A minibinder against a helical patch of AIR synthase

A tyrosine sits amid leucines, a methionine and a scattering of charged side chains on a helical patch of phosphoribosylformylglycinamidine cyclo-ligase, or AIR synthase, from Gammaproteobacteria. A 77-residue minibinder lays its second and third helices across this patch. The structures and changes in binding described here are predictions, not measurements.

The target sequence is MDNEKQRLICGVGINDTNIELKENGRYISQYRTWRSMLRQAYGVDIKNRRVEGLTICKEWFYFSKYKAWYDTNKLDRFYVSRDIKIPGNKHYSPQRCIFVPYAWGRLLSRENVDLYALYEEMERCRTEYSDNKKLMKLVNDVLKRY

The starting binder is SPLKDFLEGLSQDEFIEFVLSQLDEQKQIMDETFGKDPAKLSKKGKKEKRAFKKANRKYIYKILKLWKELQAEKAAQ

Backbone model:
């Protein structure tokens, strides 16, 4: 066990925890998303790389620190976005990443955003998540971009 | 047009709030007119609800299109 804590994930990542990584035969979402982030930024298989020049804050090289942020911010049916809060952002950090509803991925990834669908989703968010100040500010910021 | 004149007087924040409030009002009117339980609608009622939704959607698109035209006109000045 101690021999393996020196092994680096994608050359930089350190699992500094002793927690169980699997639930129901699958890796927990915190670990799976952490490894995906490391692979996208520092993985050697360029064919799977979606964006060049991605970097990660040094704190998140440690799984314990990433998991703590993830657990504090996670909402059901939300995903971690790197580039919705700050368009074009290539740096993963607590300040630049934010959990957003799954629907936002498809809405905002299109070359020509469907503005009706965007406004309808943002209205839904204002109804369902009115007490989430971070998300409500982001709703307004996103709508202002279009 | 009166709608275009009204929109031209709005700030961006006021426009966003206007569109979001129109969507909320349309939802409230739909619920009042057709109820929230789709199982209680007749076949005719379901057809009428779909037509109402289509008209609502067209009105929102008209607002969004006019706003884009107004912003383009301002940028050209």

Each mutant is compared with the parent, the best design so far. Mutations are always in the binder.

What happens with E17D, which shortens a glutamate that forms a salt bridge with the target's R126? Predicted binding is essentially unchanged. The aspartate still reaches the arginine, so either length seems to serve, and the parent stays as it is.

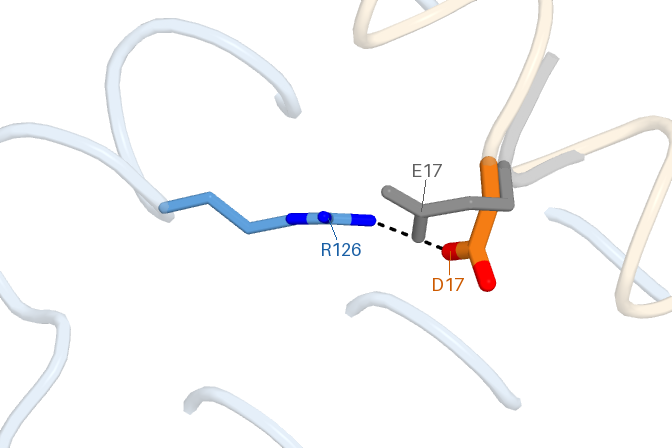
E17D beside the target's R126, with the old side chain gray, the new one orange and target residues blue. These views use one predicted model apiece and draw its polar contacts as dashes; some don't hold up in repeat predictions, and the text doesn't count them.

What if E17D is joined by Q12K, replacing a glutamine that rests on the target's K144 and hydrogen bonds to its backbone? Q12K/E17D reduces predicted binding. The new lysine still lies against K144 but bonds to the target's Y146 backbone instead, and D17 now only grazes R126. Since E17D alone is tolerated, suspicion falls on the lysine, which brings like charges together.

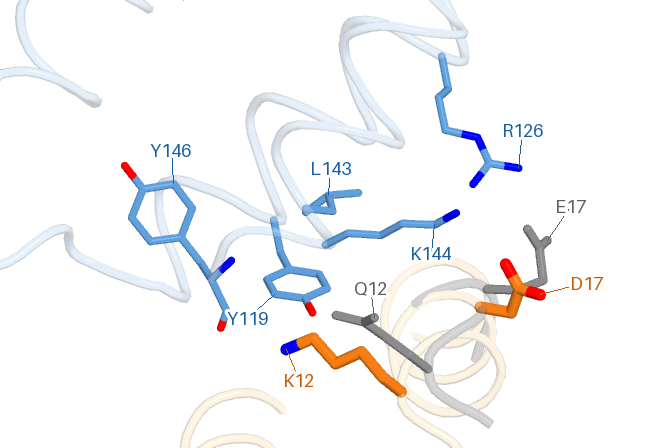
Q12K/E17D with the target's R126, K144 and Y146.

Can L64E put an acid where a helix 3 leucine packs against the target's L115 and Y119? Predicted binding is greatly reduced, and no reliable pose emerges. Burying a carboxylate against these largely nonpolar side chains is probably too costly.

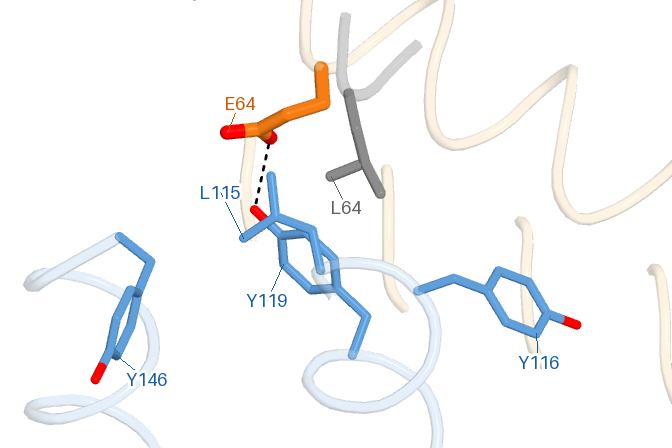
L64E with the target's L115, Y116 and Y119.

How does L20K fare, given that this leucine nestles among the target's Y119, M122, E123, R126 and L143? Predicted binding is sharply reduced, leaving the binder's placement uncertain. Although E123 offers an opposite charge, the pocket probably needs a nonpolar occupant.

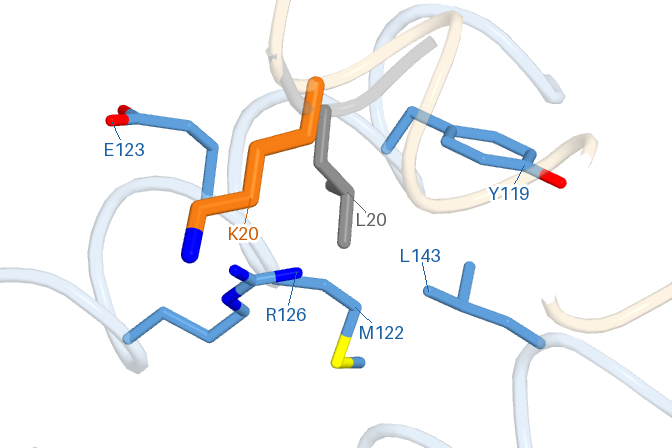
L20K overlaid on the parent's pose, among the target's Y119, M122, E123, R126 and L143.

What about F15K/E17Y, which replaces a phenylalanine brushing the target's Y119 and the acid paired with R126? Here predicted binding is reduced. Neither new residue keeps a steady hold on the target. The lost salt bridge is a plausible cause, but removing the phenylalanine could also unsettle the binder's own packing.

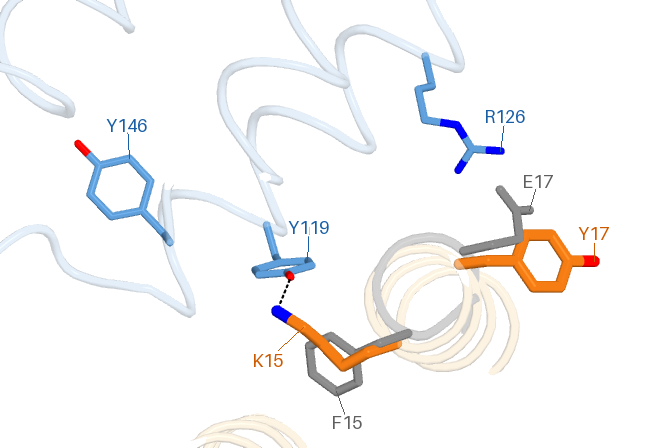
F15K/E17Y with the target's Y119, R126 and Y146.

Is there room for V19Y/R57V, where the valine touches the target's Y119 and the arginine lies along its Y116? Predicted binding is heavily reduced, with no convincing arrangement of the complex. The tyrosine may crowd the interface, or the short valine may leave Y116 uncovered. The two effects cannot be separated.

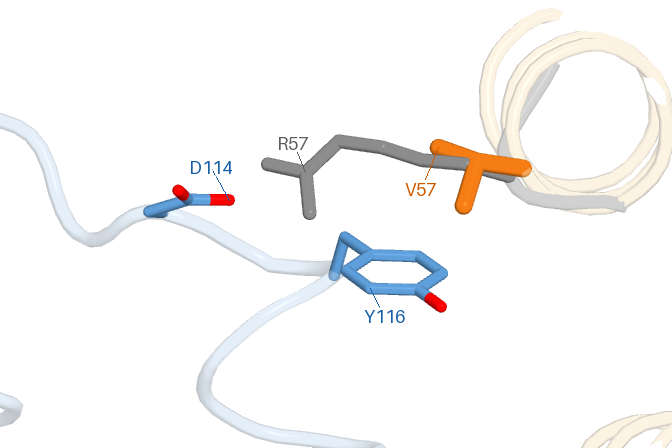
R57V from V19Y/R57V, overlaid on the parent's pose near the target's D114 and Y116.

Does L20D suit the pocket that the leucine fills between the target's Y119, M122, E123, R126 and L143? Again predicted binding is greatly reduced and the pose is unresolved. With both charges faring so poorly, the likely problem is trading a hydrophobic side chain for one that prefers water.

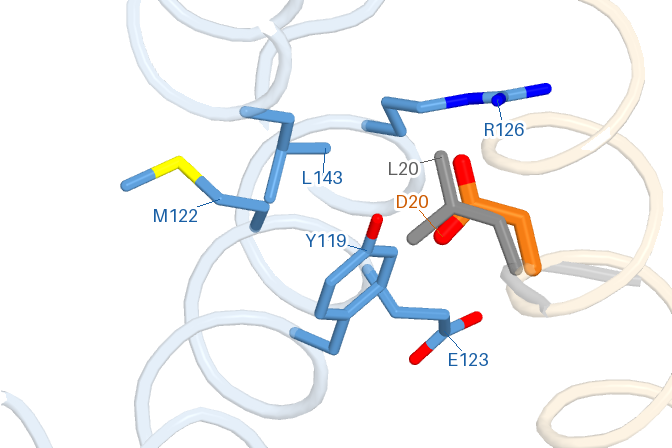
L20D overlaid on the parent's pose, among the target's Y119, M122, E123, R126 and L143.

What does E17R/R57F do to a design that pairs E17 with the target's R126 and rests R57 on its Y116? It strongly reduces predicted binding, and the binder has no dependable position. An arginine facing R126 would turn attraction into repulsion, though losing the binder's R57 may matter too.

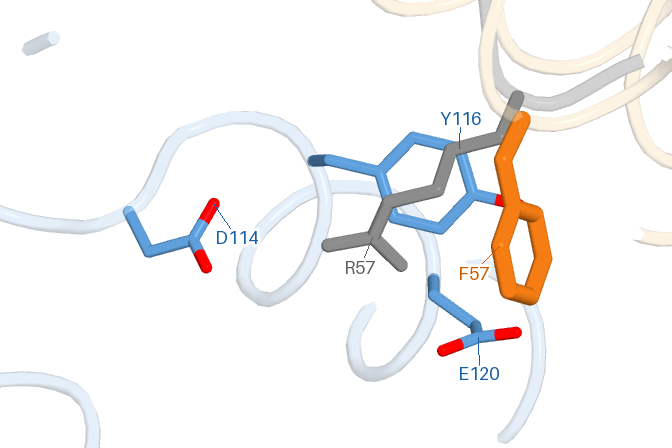
R57F from E17R/R57F, near the target's D114, Y116 and E120.

And I16K, at an isoleucine that packs against the target's L143 and K144? Predicted binding is reduced by a wide margin, and the complex cannot be modelled with confidence. Lysine probably fits this spot less snugly than the branched isoleucine, and it adds a positive charge beside K144.

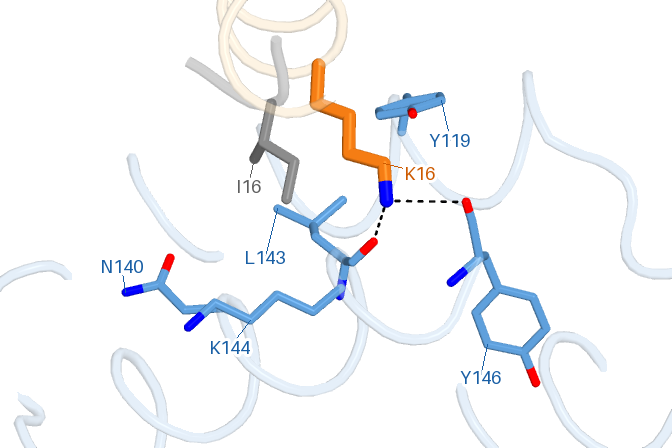
I16K with the target's Y119, N140, L143 and K144.

How does F15T/L64F do, removing the ring that skims the target's Y119 and enlarging the leucine on L115 and Y119? The pair reduces predicted binding. T15 makes no lasting contact, while F64 keeps the leucine's partners and adds the target's Y116. Elsewhere, the binder's Q12 and L23 lose their packing on K144 and E123, respectively. The helices may have shifted, and either mutation could be responsible.

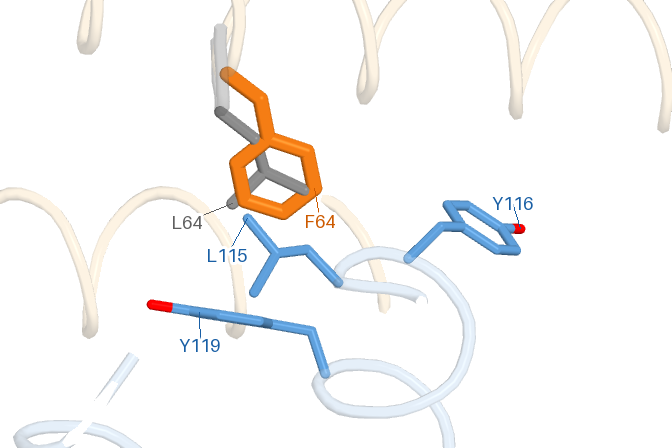
L64F from F15T/L64F, with the target's L115, Y116 and Y119.

What comes of K68R, at a lysine that only just reaches the target's L115? Predicted binding is reduced. The arginine actually packs more fully against L115, so the contacts do not explain this result.

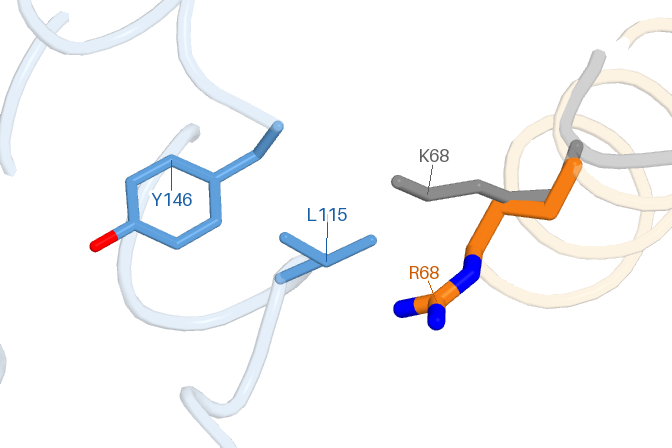
K68R near the target's L115 and Y146.

What about D13T/Y61F, where the aspartate forms a salt bridge with the target's K144, and the tyrosine hydrogen bonds to its D114 and packs on Y116? The result is a large reduction in predicted binding. F61 stays against Y116 without the hydrogen bond, and T13 hardly meets K144. The binder's K68 settles onto L115, but its L20 slips off Y119 and L143. The broken salt bridge and loosened central packing are plausible causes, though neither mutation is tested alone.

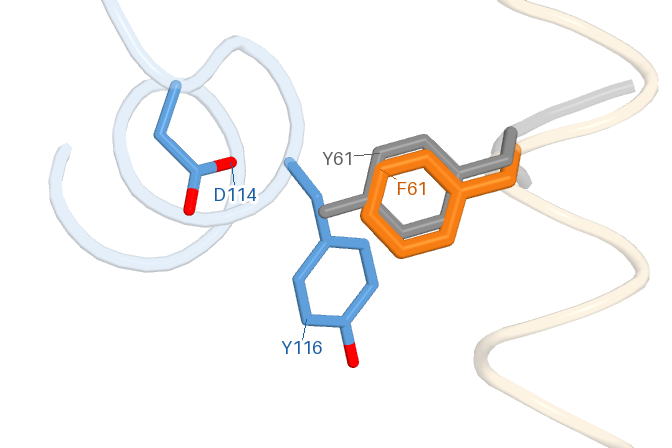
Y61F from D13T/Y61F, with the target's D114 and Y116.

Can Y61E replace that same tyrosine, with its bond to the target's D114 and its ring against Y116? Predicted binding is improved, and this mutant becomes the parent. The glutamate only grazes Y116, so the tyrosine's contacts appear dispensable. The gain itself has no clear explanation in the contacts.

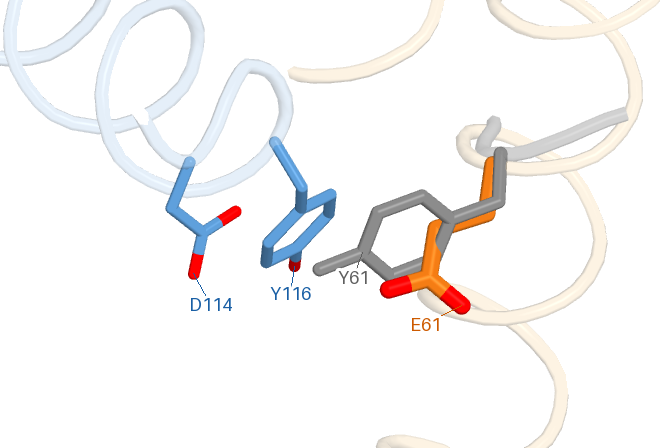
Y61E with the target's D114 and Y116.

Does N56D matter, at a helix 3 asparagine with no steady target contact? Predicted binding is drastically reduced, and no trustworthy pose remains. The interface offers no direct reason, though the added charge might disturb the binder's own helix.

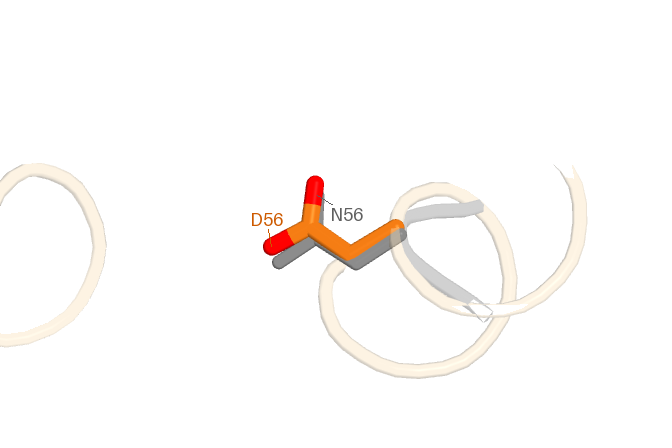
N56D overlaid on the parent's pose, with no target residue near enough to draw.

What about I16L, which swaps the isoleucine against the target's L143 and K144 for its isomer? Predicted binding is greatly reduced. The leucine keeps both partners and also reaches the target's Y119, while the binder's L20 loses its contact with that ring. Taken with I16K, this suggests that the position needs isoleucine's shape as well as its hydrophobicity.

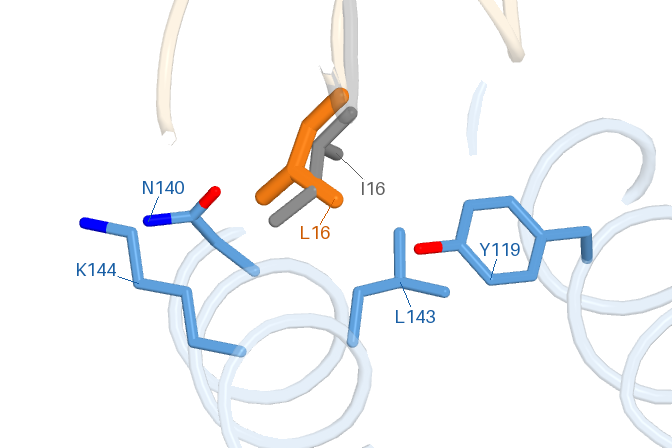
I16L with the target's Y119, N140, L143 and K144.

How does D24S/K27R fare around the target's E123, which has the like-charged aspartate nearby and a salt bridge to the lysine? Predicted binding is improved, and both mutations join Y61E in the parent. S24 packs against E123 and hydrogen bonds to it. R27 keeps the salt bridge and extends to the target's T127, adding packing and a hydrogen bond. Relieved repulsion and the arginine's longer reach probably help, though their shares are unknown.

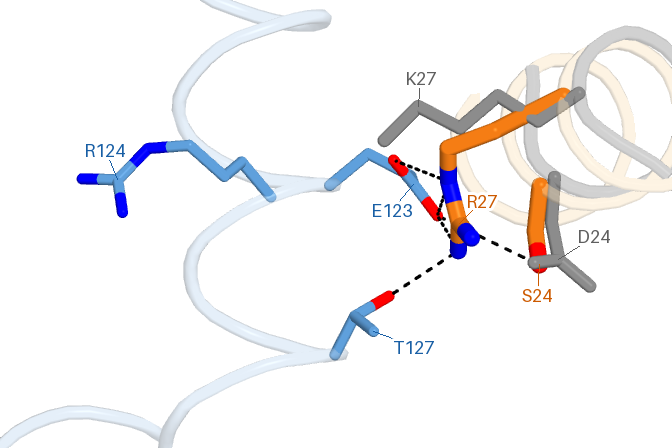
D24S/K27R with the target's E123, R124 and T127.

Can the neutral amide of L20Q stand in for the leucine among the target's Y119, M122, E123, R126 and L143? Predicted binding is reduced, so the parent keeps its leucine. Glutamine rests on R126 and hydrogen bonds to it but gives up the rest of the pocket, and the binder's S24 stops packing on E123. Like the charged replacements, it suggests that polar chemistry cannot make up for the lost hydrophobic fit.

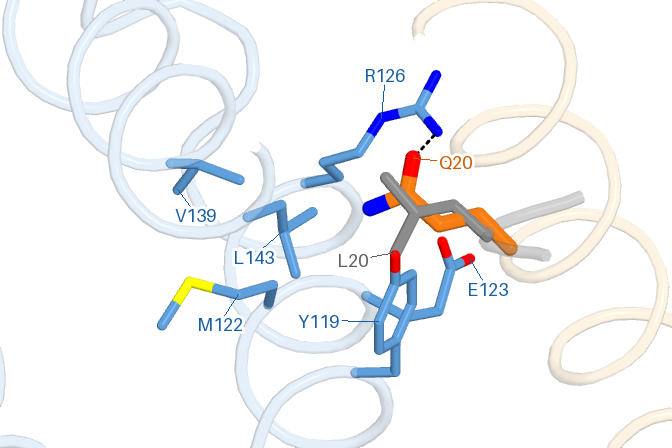
L20Q with the target's Y119, M122, E123, R126 and L143.

The best design overall is Y61E/D24S/K27R, whose predicted binding is greatly improved over the start. In its confidently modelled interface, the binder's R57 also forms a salt bridge with the target's D114.

The final sequence is SPLKDFLEGLSQDEFIEFVLSQLSEQRQIMDETFGKDPAKLSKKGKKEKRAFKKANRKYIEKILKLWKELQAEKAAQ

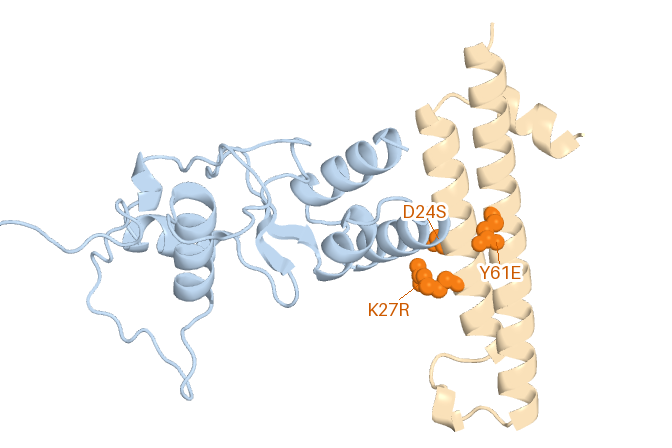
The final complex, with the target pale blue, the binder pale orange and the side chains that differ from the start as orange spheres.

The predictions favor a closely fitted hydrophobic center. The binder's L20 fills the pocket by the target's Y119, M122 and L143, I16 lies against L143 and K144, and L64 covers L115, Y116 and Y119. The binder's V19, L23 and I60 complete the packing on those tyrosines. Charges at 16, 20 and 64 are best avoided, as are glutamine at 20 and even leucine at 16.

Around that center, the predictions favor matched polar partners, though much of the evidence comes from paired mutations. The binder does best with glutamine at 12 and an acid at 13 for the target's K144, an acid at 17 for R126, serine at 24 and arginine at 27 for E123 and T127, and arginine at 57 for D114 and Y116. Glutamate is preferred to tyrosine at 61, while F15, N56 and K68 are safest left alone. Avoid like charges facing the target's K144, R126 or E123, and be wary of any added contact that loosens the central packing.